Substitutions in a nanobody modelled against a SnoaL-like polyketide cyclase

The target is a SnoaL-like polyketide cyclase from Scopulibacillus darangshiensis.

Target sequence: MFISLFASFPTAKFIVERVTCNQRKDADEWDVAVRWRLQGIHEGIGYFGRPSNKPIKILGINHVRVRNEKIVEEWMAFDGMDVLKQIHTNAENTSSD

Starting nanobody, numbered sequentially along the chain: QVQLQESGGGLVQAGGSLRLSCAASGTIFRNNPMGWYRQAPGKERELVAGISIDGSTNYADSVKGRFTISRDNAKNTVYLQMNSLKPEDTAVYYCAVQVPLSGSFYVQKIYWGQGTQVTVSS

The two are predicted to dock like this:
């Protein structure tokens, strides 16, 4: 769970779907890609405004550089436009398939 | 660049209190989401408490009512007041900040501190 998403989705479930690791130069440095999913309800105030109480699903990817078992760099990206679309949909099907 | 320095960890008896501090260098931390994570041996790193851009605070269920996050913008410092500590709170505590890339909150760089050990004995 990430600080920036926690405010809007405080009870959401964070699910790691895939981790890919690639060793760079020597054995002490790794590039890690994490594909994740966040599933919950828009019940908090945050980047996405006042709570809509709509169910949401967020897909995201993190890139992590690890050196000597420590995170030295991390990036997070997710589709924020899709989140806004889910929040503002009046009659869209929200089935879990 | 951006650097985070944690302090305030240590050994404490169950029921005790500790206050963690995280001093941030540079001005890019002002008005960015900041928070505390913890990682116990053999477990995944978990978000404990966060402060959003608007100053609102959020907590993991396991620490609600016992932990309080706060920020002092003049000192570029975030704090974690930990009360009623339990052996289950034993972990390395990490400070983090999330910084939007070029003003986009959909892509963010996450900066991590080095961590500070908290050990709660029974």
């Amino acid at each position: 769970m990430f600080i920036s998403l926690f405010a809007s989705f405080p009870t959401a479930k964070f699910i790691v779907e895939r981790v890919t690791c690639n060793q760079r130069k020597d054995a002490d440095e790794w590039d890690v890609a994490v594909r994740w999913r966040l599933q919950g309800i828009h019940e908090g105030i945050g980047y996405f405004g006042r709570p809509s109480n709509k169910p949401i699903k967020i897909l995201g990817i993190n890139h992590v550089r690890v050196r000597n078992e420590k995170i030295v760099e991390e990036w997070m990206a997710f589709d924020g436009m899709d989140v806004l679309k889910q929040i503002h949909t009046n009659a869209e099907n929200t089935s879990s398939d | 660049q951006v650097q985070l320095q944690e302090s305030g960890g240590g050994l404490v008896q169950a029921g005790g209190s500790l206050r963690l501090s995280c001093a941030a260098s540079g001005t890019i931390f002002r008005n960015n989401p900041m928070g505390w994570y913890r990682q116990a041996p053999g477990k995944e790193r978990e978000l404990v408490a966060g402060i959003s851009i608007d100053g609102s605070t959020n907590y993991a269920d396991s620490v609600k009512g016992r932990f309080t996050i706060s920020r002092d913008n003049a000192k570029n410092t975030v704090y974690l007041q930990m009360n009623s500590l339990k052996p289950e709170d034993t972990a390395v505590y990490y400070c983090a900040v999330q910084v939007p890339l070029s003003g986009s909150f959909y892509v963010q760089k996450i900066y991590w501190g080095q961590g500070t050990q908290v050990t709660v004995s029974s």

All structures and effects on binding described here are computed predictions, not measurements.

Trial 1. K109R alters a CDR3 lysine that lies against target W75 and forms a salt bridge with target E73. Computed binding is essentially unchanged, and the starting design remains the incumbent, the best design so far. Arginine touches both residues without forming the salt bridge, which suggests that this ion pair is dispensable.

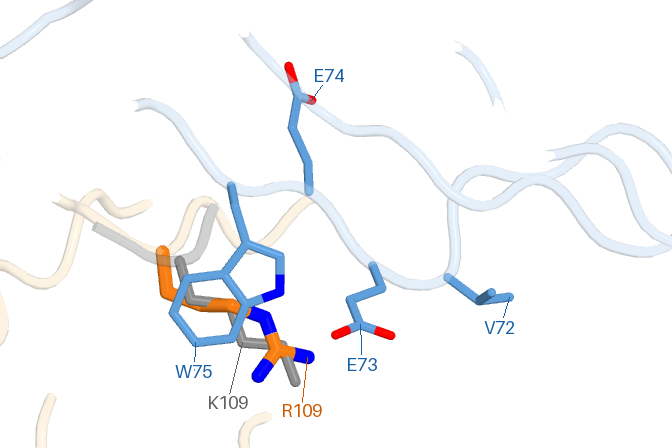
K109R beside target V72, E73, E74 and W75, with the old side chain gray, the new one orange and target residues blue. These views use one predicted model apiece and draw its polar contacts as dashes; the text goes by what most predictions agree on, which may be fewer bonds.

Trial 2. Q98L/Y106G changes two CDR3 residues. Q98 touches target I3 and hydrogen-bonds to the I3 and S4 backbone and to S4 itself; Y106 rests against target F78, G80 and M81 and pairs its backbone with that of F78. The variant is predicted to bind more tightly and becomes the incumbent. L98 retains only the I3 contact and G106 only the backbone bond, while binder V107 gains target A77 and binder P33 loses S4. Glycine may let the loop settle better, but the separate contributions of the two substitutions are unknown.

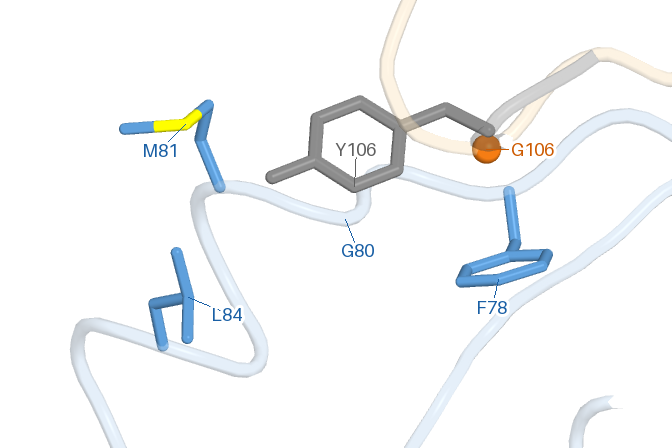
Y106G with target F78, G80, M81 and L84.

Trial 3. M34N/G106L replaces a CDR1 methionine that grazes target I3 and the glycine bonded to the target F78 backbone. Computed binding falls sharply, and the pair is dropped. The variant cannot be placed reliably on the target. Asparagine may disturb a position that usually faces the nanobody core, or leucine may strain CDR3.

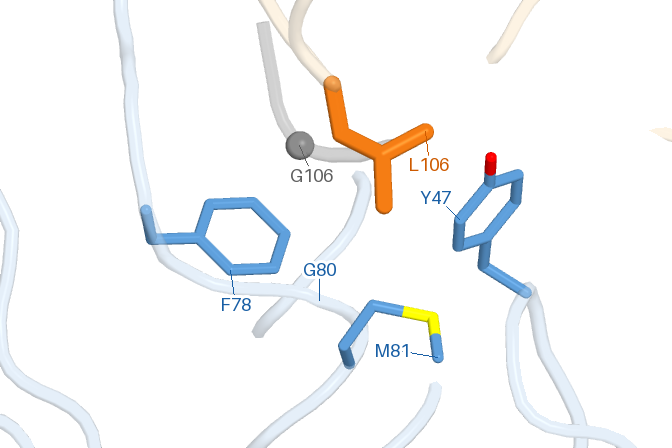
G106L with target Y47, F78, G80 and M81.

Trial 4. Y59M changes a CDR2 residue in marginal contact with target F6. The modelled interaction is about as strong as before, so the incumbent stands. Methionine is just as peripheral as tyrosine, which probably explains the indifference.

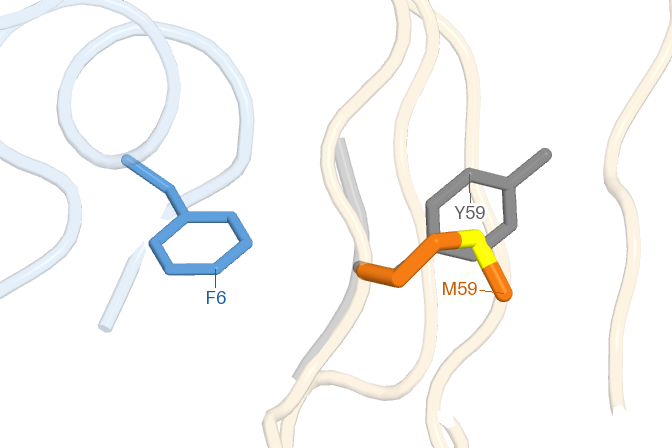
Y59M near target F6.

Trial 5. V107I/Q108F acts on CDR3, where V107 touches target W75 and A77, and Q108 hydrogen-bonds to target S4 and meets M76 through both packing and a backbone bond. Computed binding goes up, and both substitutions are carried forward. I107 keeps the valine's partners. F108 gives up the S4 bond but holds the backbone pairing and nestles among target Y47, M76 and F78, while the binder G106 backbone gains a bond to Y47. An aromatic ring plausibly suits this hydrophobic patch better than an amide, although isoleucine may also contribute.

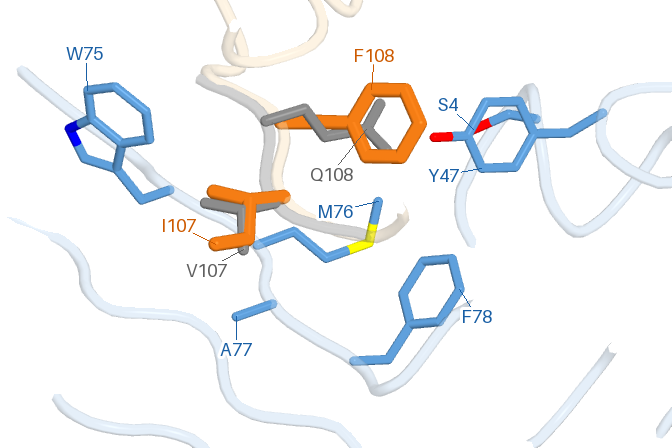
V107I/Q108F with target S4, Y47, W75, M76, A77 and F78.

Trial 6. G106W puts the largest side chain on a residue whose backbone bonds to target Y47 and F78. The modelled interaction gets much weaker, and glycine stays. Tryptophan keeps the F78 bond and reaches target D79 and G80, but the Y47 bond is lost, as is the contact of binder I107 with A77. The added surface apparently fails to compensate for a shifted loop.

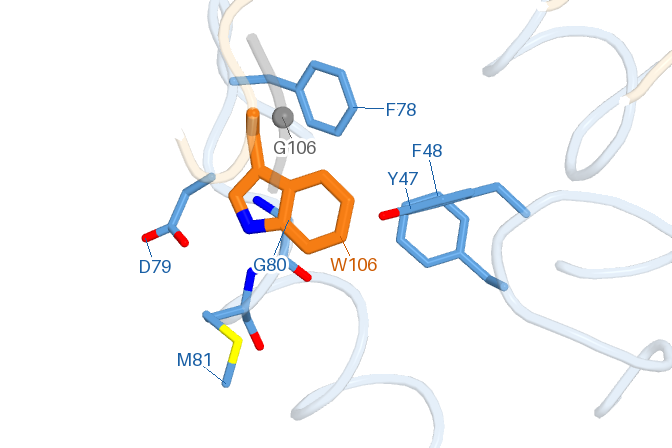
G106W with target Y47, F48, F78, D79, G80 and M81.

Trial 7. I110K replaces a CDR3 isoleucine that touches target F2 and E74 and pairs with the E74 backbone. The variant is predicted to bind more weakly and is set aside. Lysine preserves the E74 contacts and bonds to the target M1 backbone, but leaves F2. Bonds from binder Y37 to the I3 backbone and from G106 to Y47 also disappear. Hydrophobic cover for F2 seems more valuable than a positive charge near E74.

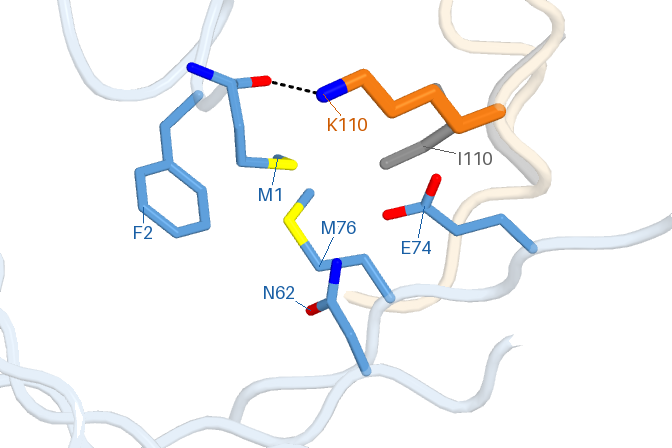
I110K with target M1, F2, N62, E74 and M76.

Trial 8. G106P alters the glycine whose backbone bonds to target Y47 and F78. Computed binding drops steeply, leaving the incumbent in place. No dependable bound arrangement emerges. Proline restricts backbone angles and has no amide hydrogen to donate, either of which could disrupt pairing with the target.

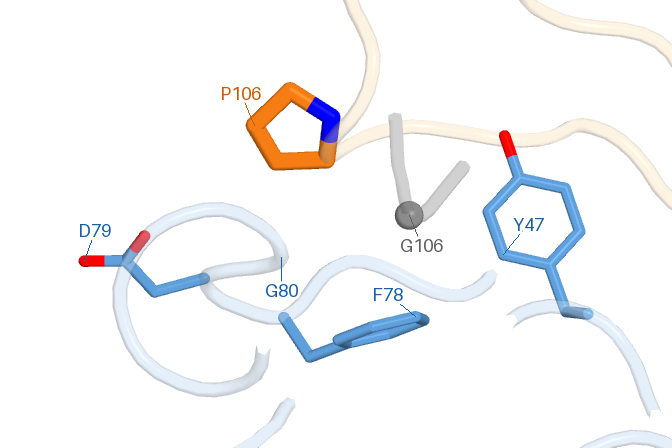
G106P with target Y47, F78, D79 and G80.

Trial 9. S104L changes a CDR3 serine that only brushes target Y47. Computed binding goes down, and serine is retained. Leucine finds no consistent partner on the target, and the bond from binder G106 to Y47 is lost. The cost may be indirect, arising from the shape of the loop.

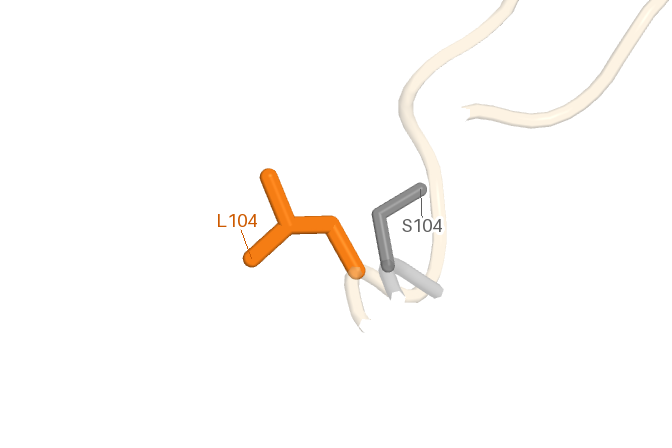
S104L, with no target residue close enough to be drawn.

Trial 10. F108Q/K109R replaces the phenylalanine among target Y47, M76 and F78 and the lysine that, in the incumbent, touches target W75. The modelled interaction weakens, so neither substitution is kept. Q108 recovers the S4 bond and keeps the M76 backbone pairing but loses the ring's packing, and binder G106 loses its Y47 bond. R109 touches E73 and W75, and binder L98 gains S4. Since K109R alone made little difference in trial 1, removal of the ring is the likelier cause.

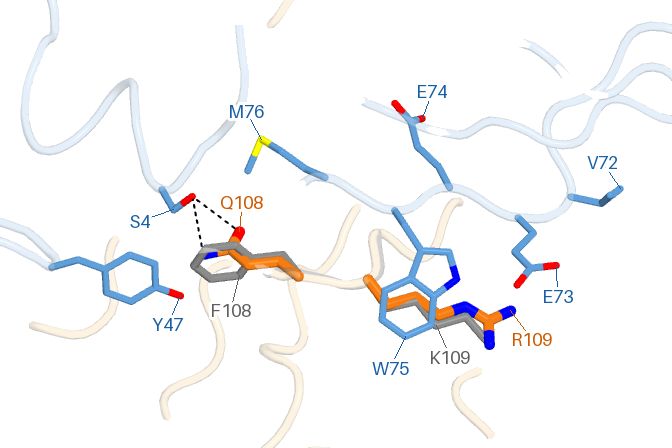
F108Q/K109R with target S4, Y47, V72, E73, E74, W75 and M76.

Trial 11. G106A adds just a methyl group to the residue bonded to target Y47 and F78. The variant is predicted to bind far more weakly and is discarded. The F78 bond survives, but the Y47 bond and the contact of binder I107 with A77 vanish, as with tryptophan. Because small and large side chains both hurt, this loop may rely on a backbone shape that glycine adopts most easily, although the starting loop accommodated tyrosine.

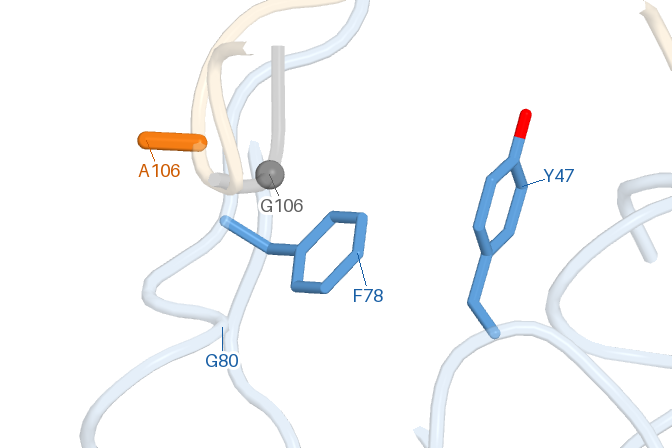
G106A with target Y47, F78 and G80.

Trial 12. L101F/I107A changes two CDR3 residues that lie against target W75, with I107 also touching target A77. Computed binding declines, and the incumbent holds. F101 still meets W75, whereas A107 loses it and only skims M76 and A77. Reduced hydrophobic cover of the tryptophan is a plausible reason, but an effect of F101 cannot be excluded.

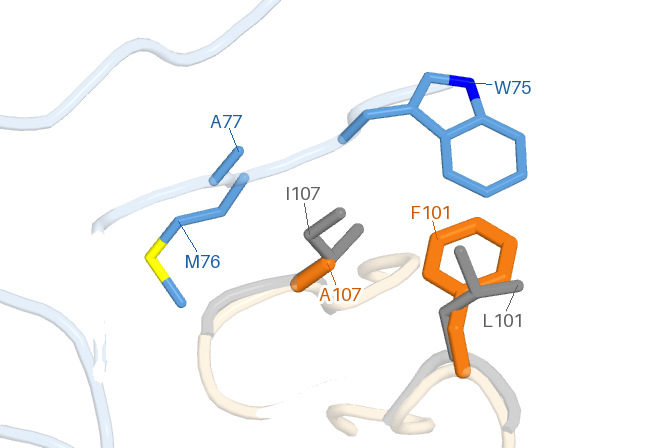
L101F/I107A with target W75, M76 and A77.

Trial 13. G35N adds a side chain to a CDR1 glycine at the edge of contact with target I3. The modelled interaction becomes far weaker, and the substitution is rejected. Asparagine now presses against I3, while binder P33 loses I3, G106 loses Y47 and I107 loses A77; L98 picks up target M76. Glycine probably leaves room for I3, and filling that space with a polar group may displace the target.

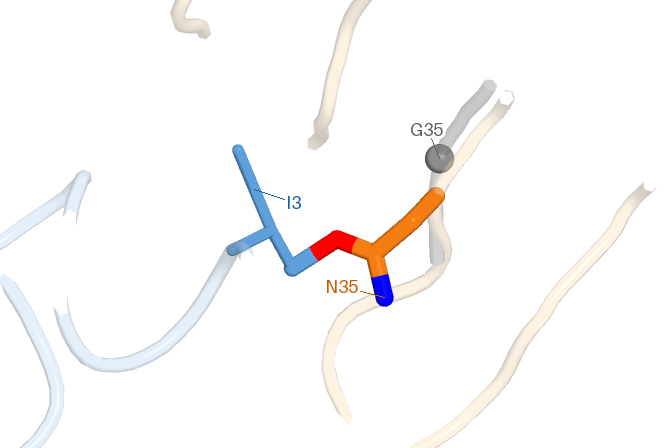
G35N with target I3.

Trial 14. F105N/G106P replaces the glycine bonded to target Y47 and F78 along with its neighbour F105, which contacts target Y47, F48, G80, M81 and L84 and pairs with the G80 backbone. Computed binding goes down heavily, and the incumbent is unchanged. The predicted placement is again unreliable. G106P did this alone in trial 8, so the result says little about N105.

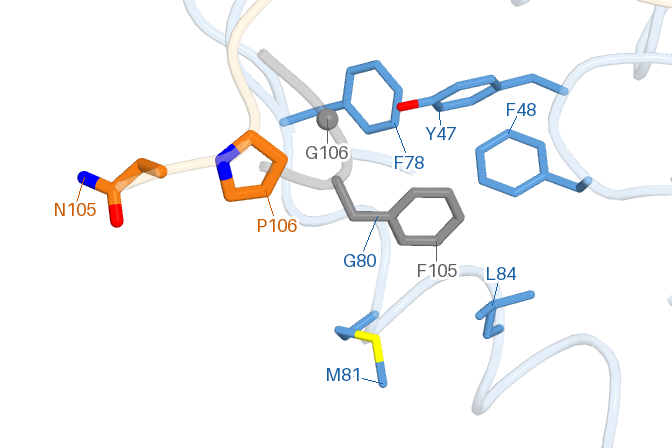
F105N/G106P laid onto the incumbent's pose, with target Y47, F48, F78, G80, M81 and L84.

Trial 15. L98E puts a carboxylate in place of the CDR3 leucine that touches target I3. The variant is predicted to bind more tightly and takes over as the incumbent. Glutamate contacts target F2 and I3 and restores the hydrogen bonds to the I3 and S4 backbone and to S4 that glutamine originally made. Binder F108 gains S4, the backbone of framework Q114 bonds to target K70, and I107 loses A77. Target I3 and S4 begin a helix, where exposed backbone amides suit a negative acceptor, so glutamate probably acts as a helix cap.

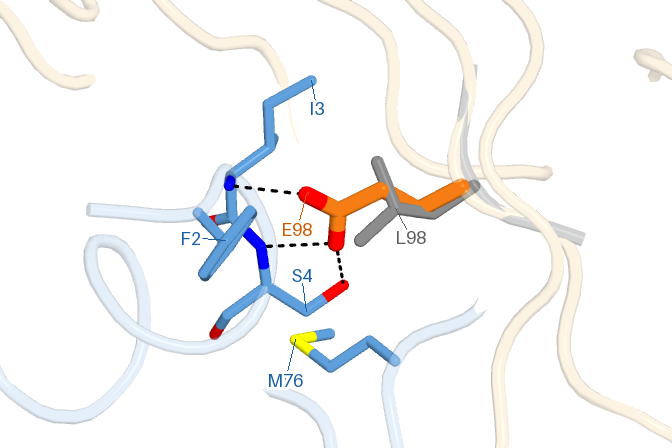
L98E with target F2, I3, S4 and M76.

Trial 16. I51T/L101R changes a CDR2 isoleucine that grazes target I3 and the CDR3 leucine against target W75. Computed binding hardly moves, and the pair is not adopted. T51 remains marginal, R101 has no persistent partner, and binder D54 gains target I45. Either the leucine's contact with W75 matters little or other changes offset its loss.

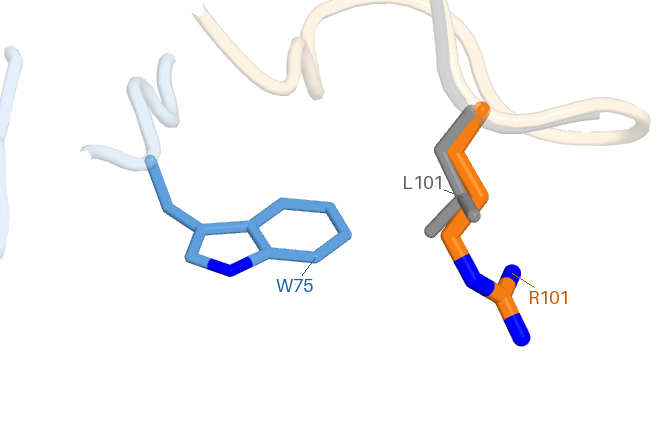
L101R near target W75.

Trial 17. E98W/G106I replaces the glutamate bonded to target I3 and S4 and the glycine paired with target F78. The modelled interaction is much weaker, so both incumbent residues stay. The model offers no trustworthy arrangement of the complex. Tryptophan cannot accept the capping bonds and may crowd the site, while branched isoleucine may constrain the loop; their effects cannot be separated.

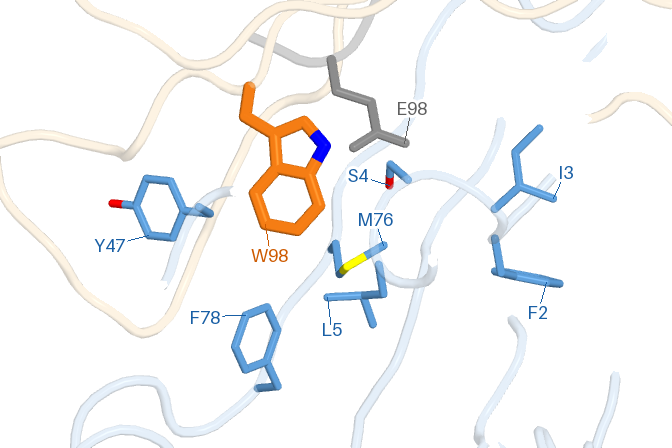
E98W with target F2, I3, S4, L5, Y47, M76 and F78.

Trial 18. M34W/G106M alters the CDR1 methionine that skims target I3 and the glycine paired with target F78. Computed binding goes down, and the variant is passed over. W34 stays marginal and M106 keeps the backbone bond without adding packing, while binder Y37 loses its bond to the I3 backbone. These small differences do not show which substitution is responsible.

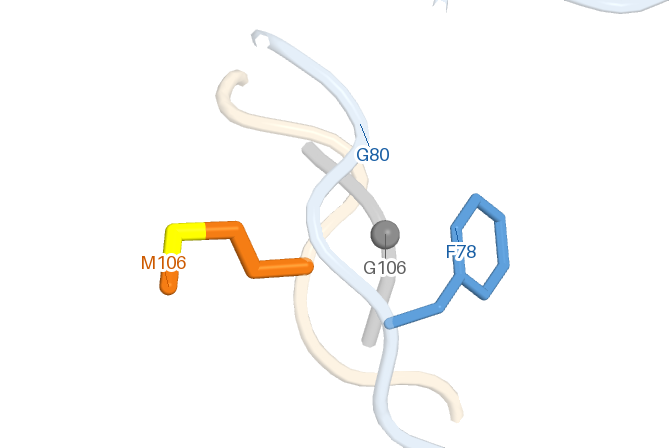
G106M with target F78 and G80.

Trial 19. F105P/G106F changes the phenylalanine against target F48, G80, M81 and L84 and the glycine paired with target F78. The variant is predicted to bind more weakly, and the incumbent stands. F106 keeps the F78 bond and covers target Y47, F48, F78, G80 and M81, but P105 makes only a backbone bond to Y47, leaving L84 and the G80 backbone pairing behind. Binder N58 gains target A7, while Y37 loses its I3 bond and Q114 its K70 bond. The relocated ring seems to replace F105 only in part.

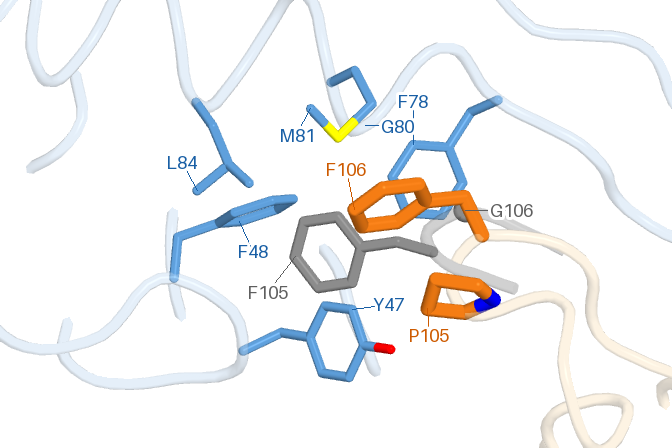
F105P/G106F with target Y47, F48, F78, G80, M81 and L84.

The best design overall comes from trial 15 and differs from the start by Q98E/Y106G/V107I/Q108F. It is predicted to bind much more tightly than the starting nanobody, and its interface is modelled with confidence.

Final sequence: QVQLQESGGGLVQAGGSLRLSCAASGTIFRNNPMGWYRQAPGKERELVAGISIDGSTNYADSVKGRFTISRDNAKNTVYLQMNSLKPEDTAVYYCAVEVPLSGSFGIFKIYWGQGTQVTVSS

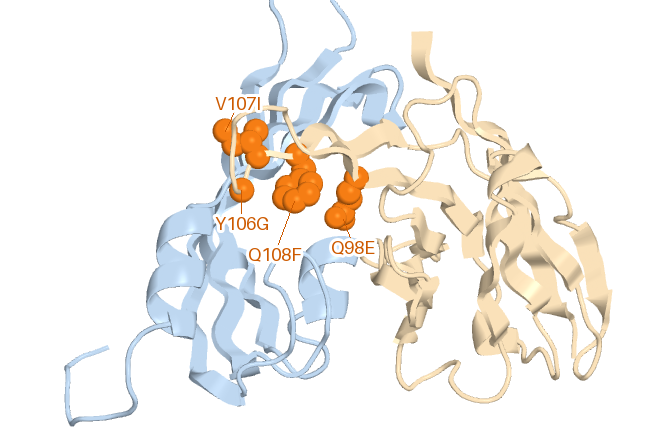
The final complex, with the target pale blue, the binder pale orange and side chains that differ from the start shown as orange spheres.

The predictions favor a binder that pairs its CDR3 backbone with the target, through binder positions 110, 108, 106 and 105 opposite target E74, M76, F78 and G80. They favor hydrophobic side chains along this stretch: F108 among target Y47, M76 and F78, F105 against F48, M81 and L84, I107 against W75, and I110 against F2. Glycine is preferred at 106, where every single substitution tried greatly lowers computed binding.

At the start of the target's first helix, the predictions favor a hydrogen-bond acceptor at binder position 98, with glutamate ahead of leucine, and glycine at 35 to leave room for target I3. Binder P33, Y37, L47 and N58 surround the target's M1, I3 and F6, and framework W112 and Q114 reach target I71, E74 and K70, although none of these binder residues is varied here.

Binder positions 59 and 109 tolerate the substitutions tried, as do 51 and 101 when changed together. The predictions argue against any added side chain at 106, asparagine at 35, leucine at 104, and trading the hydrophobic packing at 108 or 110 for a polar contact.